A binder to this site on the acyl carrier protein from Paenibacillaceae faced a problem of mixed chemistry. Exposed leucines and a valine lie among acidic side chains and a pair of arginines, so covering the greasy surface also means approaching charges that are comfortable in water.

Target sequence: MLDMNEVKIKLIEITMEVTGEGEMPETDQIEESLQKPLEDWGVDSLSALELAVHLERNFGVRMEEKELANLETLADLVHAVEEKGKG

Starting minibinder, 94 residues: SPESDEERLDRIIRYFKLLAEAIHEDPRRYPERAKRLARILKEDAEEIKRKGKAVEKAAKAIEIAEAIIALIDGKLEEADELFEEIMEKIKEAQ

Computed backbone of the complex, before any changes:
Amino acid sequence: MLDMNEVKIKLIEITMEVTGEGEMPETDQIEESLQKPLEDWGVDSLSALELAVHLERNFGVRMEEKELANLETLADLVHAVEEKGKG
Amino acid sequence: SPESDEERLDRIIRYFKLLAEAIHEDPRRYPERAKRLARILKEDAEEIKRKGKAVEKAAKAIEIAEAIIALIDGKLEEADELFEEIMEKIKEAQ
């Protein structure tokens, strides 16, 4: 069972791996970083779909097409993990 | 509730549909990202196939992944035909 602080860090790491862009924020900047638009991380429609696969593999979270279309920030993904993974 | 292997394969196939549509819409954008994603989904289907459950649907998902990789790898002038074949395979697998 993962701590939500660990989920936030892991999600940033995954996003950077998928896009090849960005850098890990300092601990006190994590929450602000999660509010960045996904496009500022280099995420496009292909990257968003890959993130969804990684969410399934790492957290057991299932994302559908409508949910993927509505994502704007990493915070949205953290909320999805929190809502679906803590069931 | 826990997701069955059949349900996971159904979602994998839906992701293949999204991937194929994205490639067809803009085939020159990020071909390596698209191939990486197809391989990741193929690995998941192969894992399910090795379990011995839902083997037929897993095999179809693997076949779709290979067709998508072929689409990416070099058929710009034939992309519409290959895309239609991929979409038919997806329909048959659902």

All structures and changes in binding described here were computed, not measured.

Design 1 made two swaps in the starting binder, L18Q and A34P. L18, in helix 1, lay against target L49 and E65, while A34, in helix 2, grazed target L46. The resulting complex was predicted to be looser than with the running best. Q18 kept both neighbors and hydrogen-bonded to E65, and P34 met L46, but binder S1, R11 and Y15 each lost a contact. A polar amide beside leucine, or proline within a helix, may have cost more than the new bond returned.

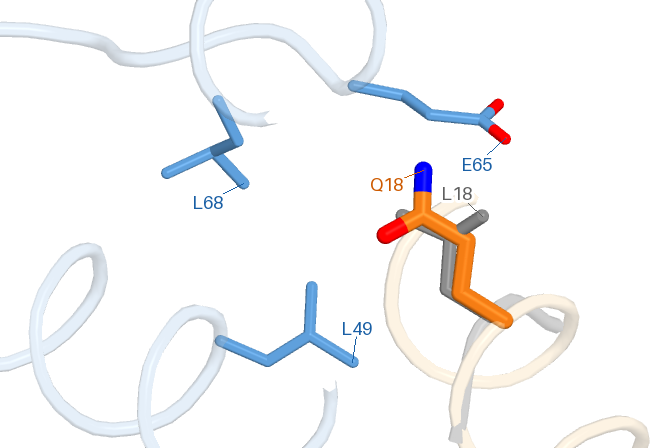
L18Q beside target L49, E65 and L68, with the old side chain gray, the new one orange and target residues blue. These views use one predicted model apiece and draw its polar contacts as dashes; the description keeps to bonds found in a majority of the models.

Design 2 paired E3K with R33H. E3, in the opening loop, rested on target R62. R33, in helix 2, formed a salt bridge with target D44 and hydrogen bonds to target S47 and the backbone of T19 and G42. With these swaps, predicted binding went far down. No reliable bound arrangement emerged, perhaps because histidine is too short and too weakly charged to sustain arginine's network.

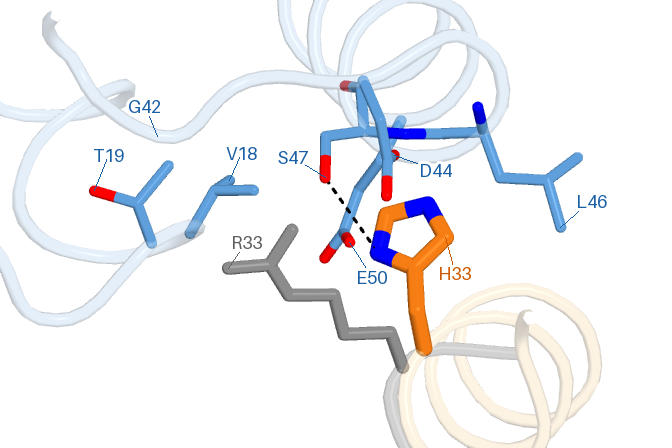
R33H among target T19, G42, D44 and S47.

Design 3 combined Y15D and L37V. Y15, in helix 1, covered target L49, A52 and V53 and hydrogen-bonded to target E56 and the M63 backbone. L37, in helix 2, touched target L49 and E50. This sequence was predicted to bind far more loosely, and its placement was uncertain. Trading a ring for a small acid over a nonpolar patch was a plausible cause, though neither swap was tested alone.

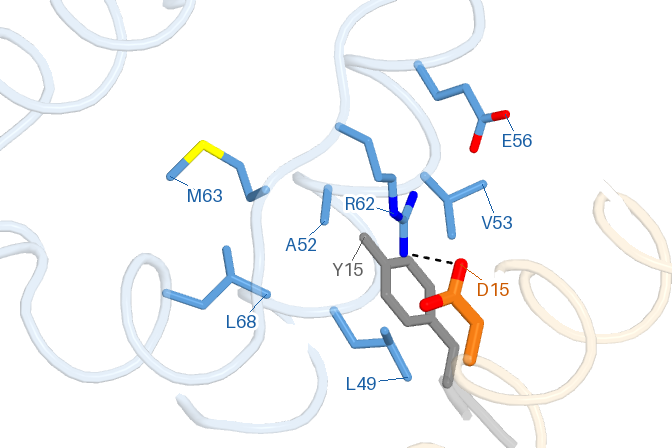
Y15D facing target L49, A52, V53, E56 and M63.

Design 4 carried R33N, at the arginine bridging to target D44, and L41K, at a helix 2 leucine resting on target V53. The predicted effect was a much looser hold. The binder found no convincing position. Asparagine could not supply the salt bridge, and lysine probably suited the valine surface poorly.

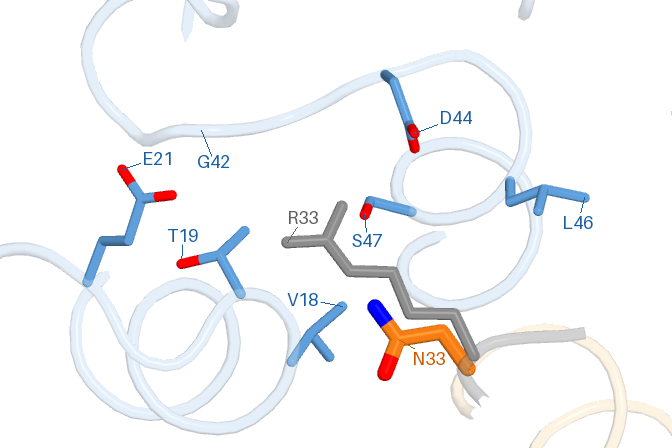
R33N near target D44 and S47, with the variant laid onto the earlier design's pose.

Design 5 brought together E3R, R33Y and A34G, whose original residues met target R62, the polar cluster around target D44 and, faintly, target L46. The complex was likely far looser than with the running best, and its geometry was unresolved. Tyrosine lacks arginine's charge and glycine tends to destabilize helices, so either could have contributed.

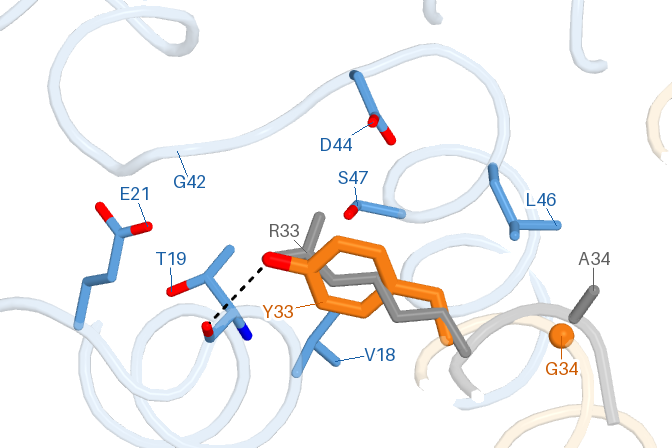
R33Y and A34G near target D44, L46 and S47.

Design 6 introduced R29H, R36F and L41M. Loop residue R29 brushed target D44 and L46, and L41 touched target V53. R36, in helix 2, paired with target E50 and hydrogen-bonded to the target V18 backbone. Making these swaps sent computed binding sharply down. There was no dependable structure to inspect, but phenylalanine could make neither of R36's polar interactions, a likely liability.

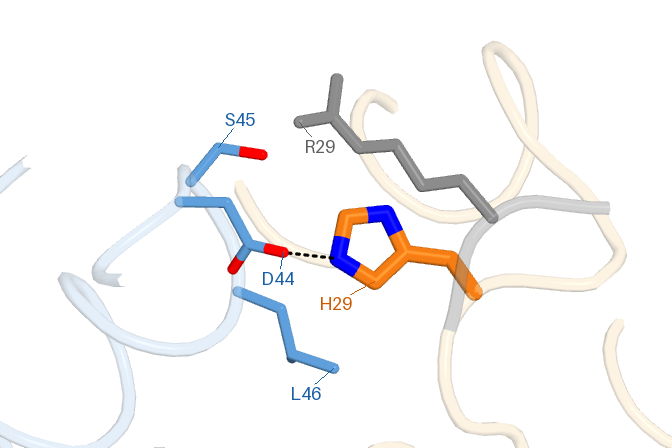
R29H beside target D44, S45 and L46.

Design 7 altered helix 1 with R14H and L18I. R14 had formed a salt bridge with target E64, and L18 had leaned on target L49 and E65. The sequence was expected to bind more loosely. I18 kept both contacts, whereas H14 only skimmed target E65. The missing bridge offered one explanation, and isoleucine's lower preference for helices another.

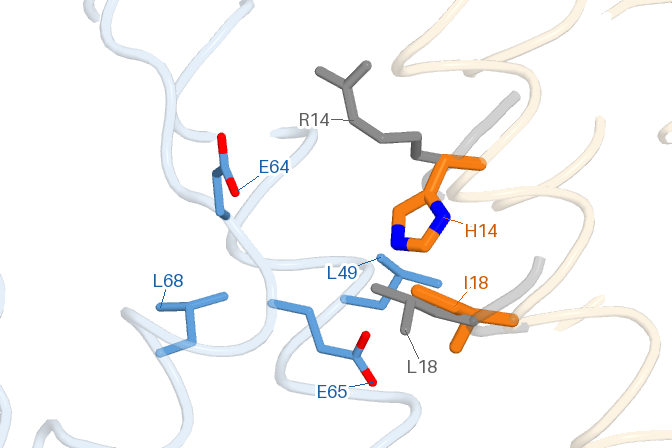
L18I and R14H opposite target L49, E64 and E65.

Design 8 joined E3Q, beside target R62, to L19K, at a helix 1 leucine in slight contact with target L46 and L49. The modelled hold became far looser, with no trustworthy placement. Even a marginal contact may be a poor home for a charge when its neighbors are leucines.

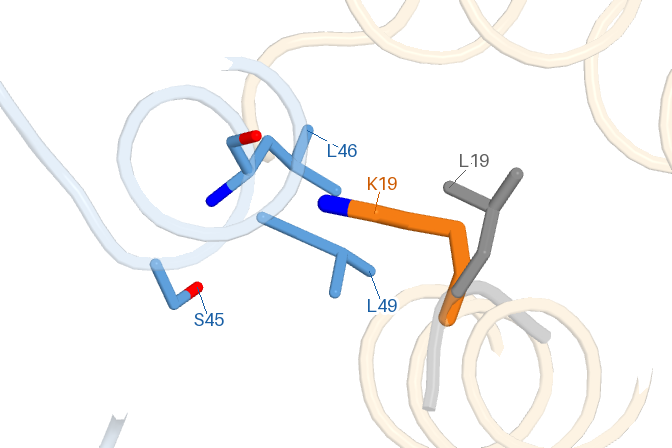
L19K near target S45, L46 and L49, with the variant laid onto the earlier design's pose.

Design 9 made E3D and D44A. E3 had touched target R62, and the binder's own D44, in helix 2, had paired with target R57. The complex was likely looser than with the running best. D3 gained a salt bridge to R62 but also approached the like charge of target E56. A44 made no lasting contact, and binder Y15 lost its hydrogen bond to E56. The losses, including the R57 bridge, apparently outweighed the gain.

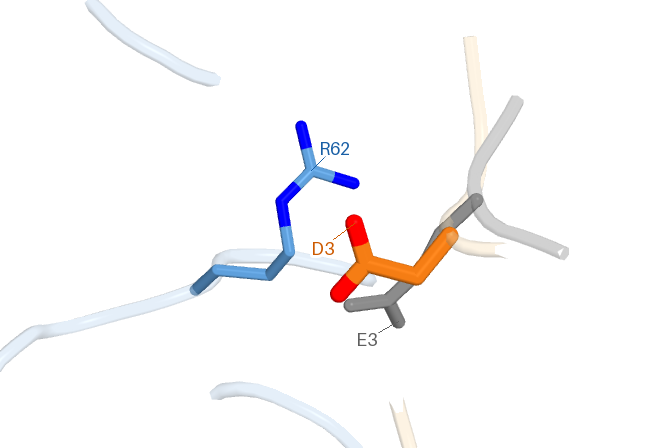
E3D next to target R62.

Design 10 contained R14V, L18Y and L37M. R14 had bridged to target E64, and both leucines had flanked target L49. With these swaps, predicted binding fell steeply, and no clear binding mode remained. Removing a charge pair while crowding L49 with bulkier or longer side chains might account for it.

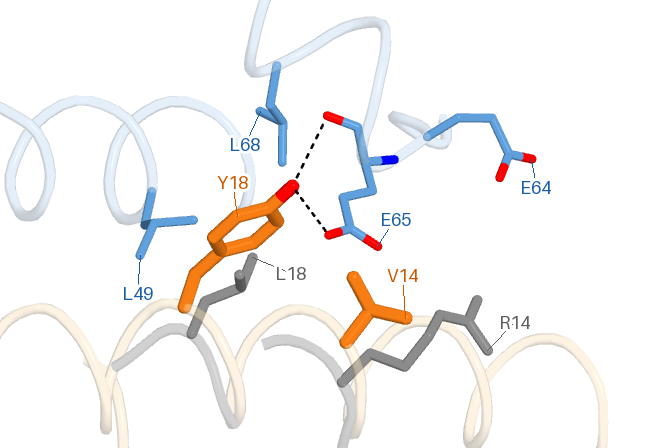
L18Y and R14V near target L49, E64 and E65.

Design 11 coupled R14H, at the partner of target E64, with Y15W, at the ring covering target L49, A52 and V53. This sequence bound more loosely in the prediction. W15 covered the same three residues but made neither of tyrosine's hydrogen bonds, and H14 had no stable partner. Nonpolar coverage seemingly could not replace the lost polar links.

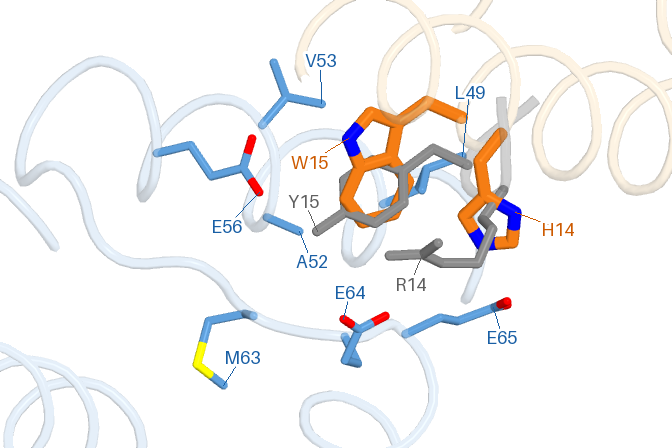
Y15W and R14H with target L49, A52, V53, E56, M63 and E64.

Design 12 combined E3D, beside target R62, with A22I, at a helix 1 alanine that scarcely reached target S45 and L46. The predicted effect was a tighter hold. I22 settled against both, and D3 formed its bridge to R62. Binder Y30 and R33 also closed onto L46, with R33 gaining a bridge to target E50 while losing its bonds to T19 and G42. Better burial of L46 probably helped, although the two contributions were not separated. Both swaps passed into the new running best.

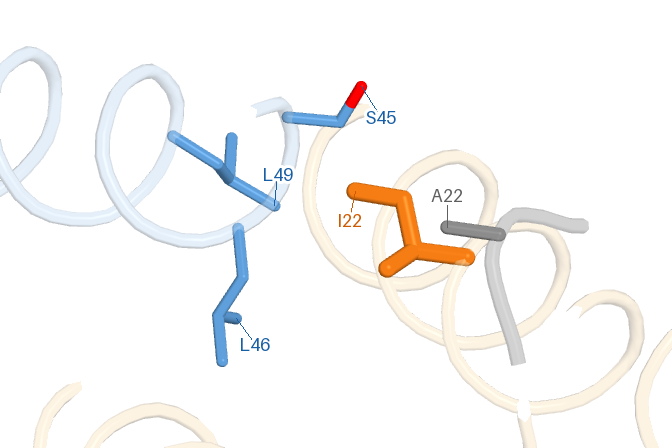
A22I beside target S45, L46 and L49.

Design 13 added R11E, A34L and L37Q. R11, in helix 1, had bridged to target E56 and lain against target R62. A34 had grazed target L46, and L37 had covered target L49, E50 and V53. The complex was likely much looser than with the running best. The binder shifted to a different pose, with E11 disengaged, L34 on L49 and Q37 at target S45 and L46. Reversing a charge near E56 and making a nonpolar contact polar may have undermined the original fit.

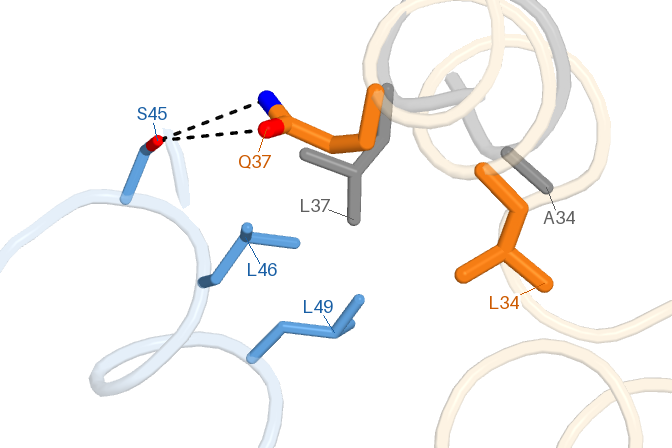
L37Q and A34L near target S45, L46 and L49, with the old binder laid onto the new pose.

Design 14 made L41V and E43R in helix 2, where L41 sat on target V53 and E43 lightly touched target R57. With these swaps, expected binding went down. V41 still reached V53, while R43 had no consistent contact. The contacts explained little, though repulsion between R43 and R57 was possible.

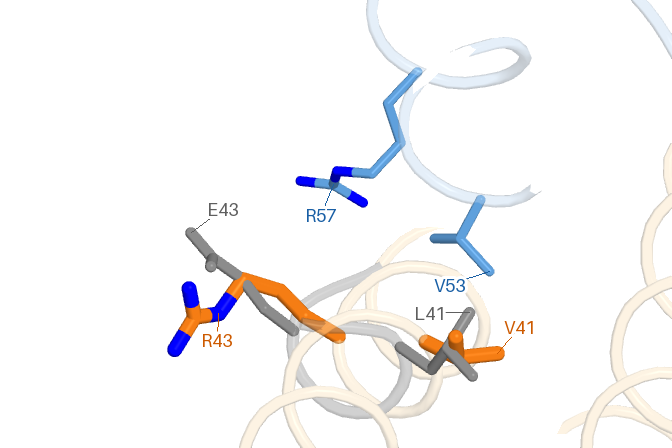
L41V and E43R opposite target V53 and R57.

Design 15 carried Y15L, L18D and R29K. Y15 had covered target L49 and V53 and bonded to the target M63 backbone, L18 had met target L49 and E65, and R29 had no regular partner. The sequence was predicted to bind more loosely. L15 hardly reached the patch, D18 put a negative charge near E65, and K29 brushed target D44. Thinner packing and charge repulsion were both reasonable suspects.

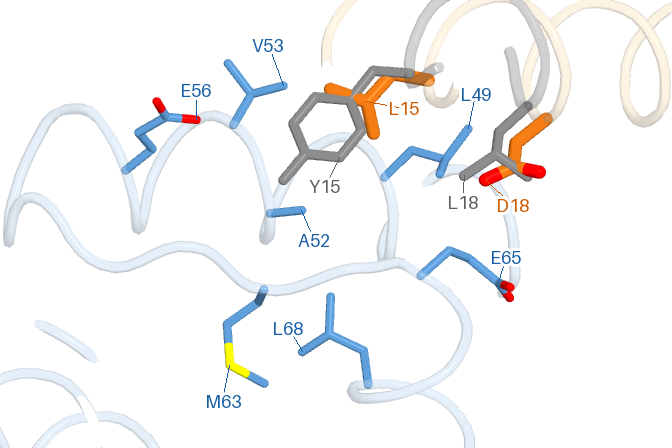
Y15L and L18D facing target L49, V53, M63 and E65.

Design 16 paired L18R with R33L. L18 had rested on target L49 and E65, and R33 had engaged target V18, D44, L46, S47 and E50. The computed hold was far looser. In a rearranged complex, R18 bridged to E50 and L33 lay on target L49 and L68. Every design replacing R33 had fared much worse, suggesting that it helped orient the binder, although it was never swapped alone.

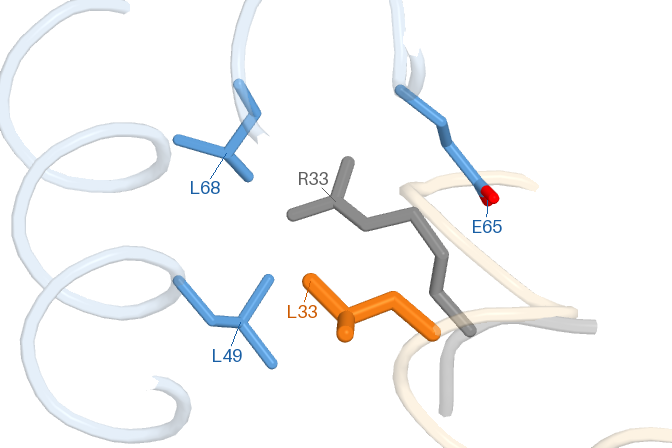
R33L near target L49, E65 and L68, with the old binder laid onto the new pose.

Design 17 introduced F16L, L37V and I40M. F16, in helix 1, had no persistent target contact. In helix 2, L37 touched target L49, E50 and V53, and I40 touched target R57. The complex was likely tighter than with the running best. M40 stretched across target V53, H54 and R57, its backbone hydrogen-bonding to R57. V37 kept L49 and E50, L16 stayed out of contact, and binder Y15 and L19 gained packing. Flexible methionine may have used room left by the smaller valine. All three swaps were carried forward, and the tolerance of L37V here pointed toward Y15D as the trouble in design 3.

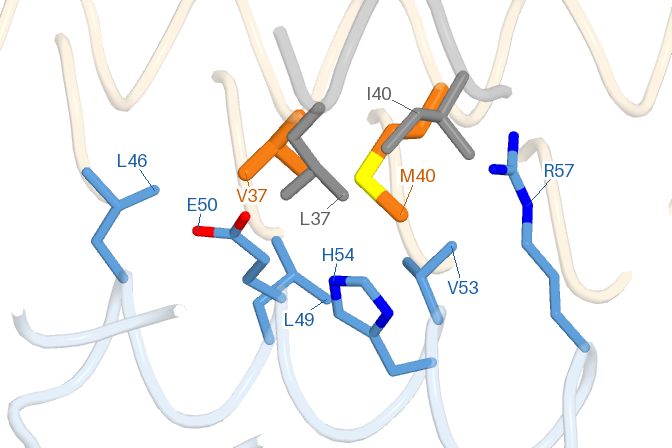
L37V and I40M along target L49, E50, V53, H54 and R57.

Design 18 made D3E, R29K and E81K. D3 had bridged to target R62, while neither R29 nor E81, in helix 4, engaged the target. With these swaps, predicted binding stayed about level, and the running best stood. E3 kept touching R62 without the bridge, K29 skimmed target D44, and K81 made no contact. That bridge, made from a loop, was perhaps worth little.

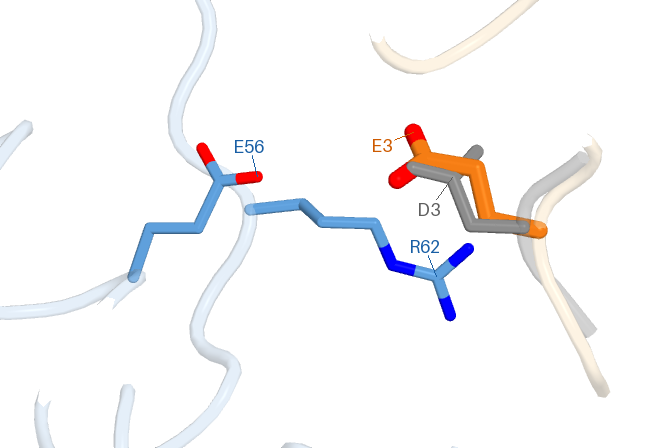
D3E beside target E56 and R62.

Design 19 combined three loop swaps, D3E, D26N and Y30N. D3 had paired with target R62, D26 had no target partner, and Y30 had hydrogen-bonded to target D44 and lain on target L46. The sequence was expected to bind about as tightly as the running best, and the swaps were not kept. E3 retained the bridge, N26 stayed clear and N30 only grazed L46. Binder R33 gained contacts with target V18, S47 and E50, possibly offsetting the lost ring.

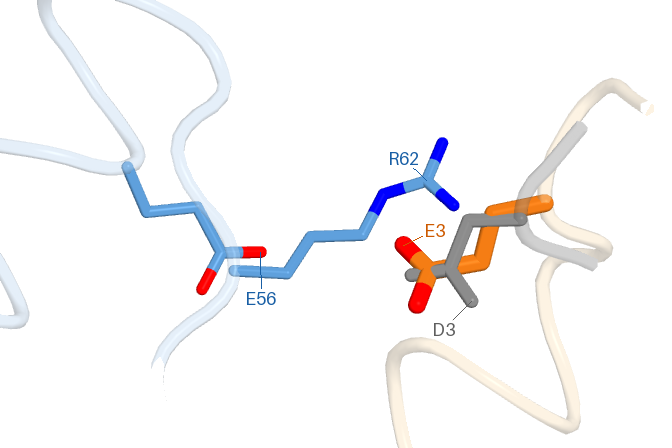
D3E with target E56 and R62.

The overall best was design 17, which carried E3D, F16L, A22I, L37V and I40M and was predicted to bind far better than the starting binder.

Final sequence: SPDSDEERLDRIIRYLKLLAEIIHEDPRRYPERAKRVARMLKEDAEEIKRKGKAVEKAAKAIEIAEAIIALIDGKLEEADELFEEIMEKIKEAQ

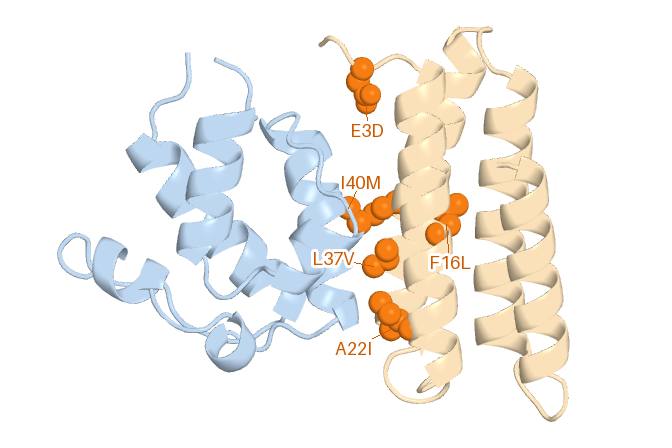
The whole final complex, with the target pale blue, the binder pale orange and side chains that differ from the start as orange spheres.

The predictions favored a binder that covered target L46, L49 and V53 with two helices. On the binder, that meant tyrosine at 15, offering both a ring and a hydrogen bond to the target backbone, and nonpolar side chains at 18, 19, 37 and 41. Isoleucine at 22 and methionine at 40 extended the coverage at either end. Because swaps always came in groups, these individual preferences remained inferences.

Around that core, the predictions favored complementary charges: binder arginines at 11, 14, 33 and 36 facing target E56, E64, D44 and E50, respectively, and binder acids at 43 and 44 facing target R57. Loop positions 3, 26, 29 and 30 appeared more forgiving. The changes to avoid were replacing the arginines, especially R33, giving up the tyrosine at 15, putting polar or charged groups onto the nonpolar patch, and probably placing proline or glycine within helix 2.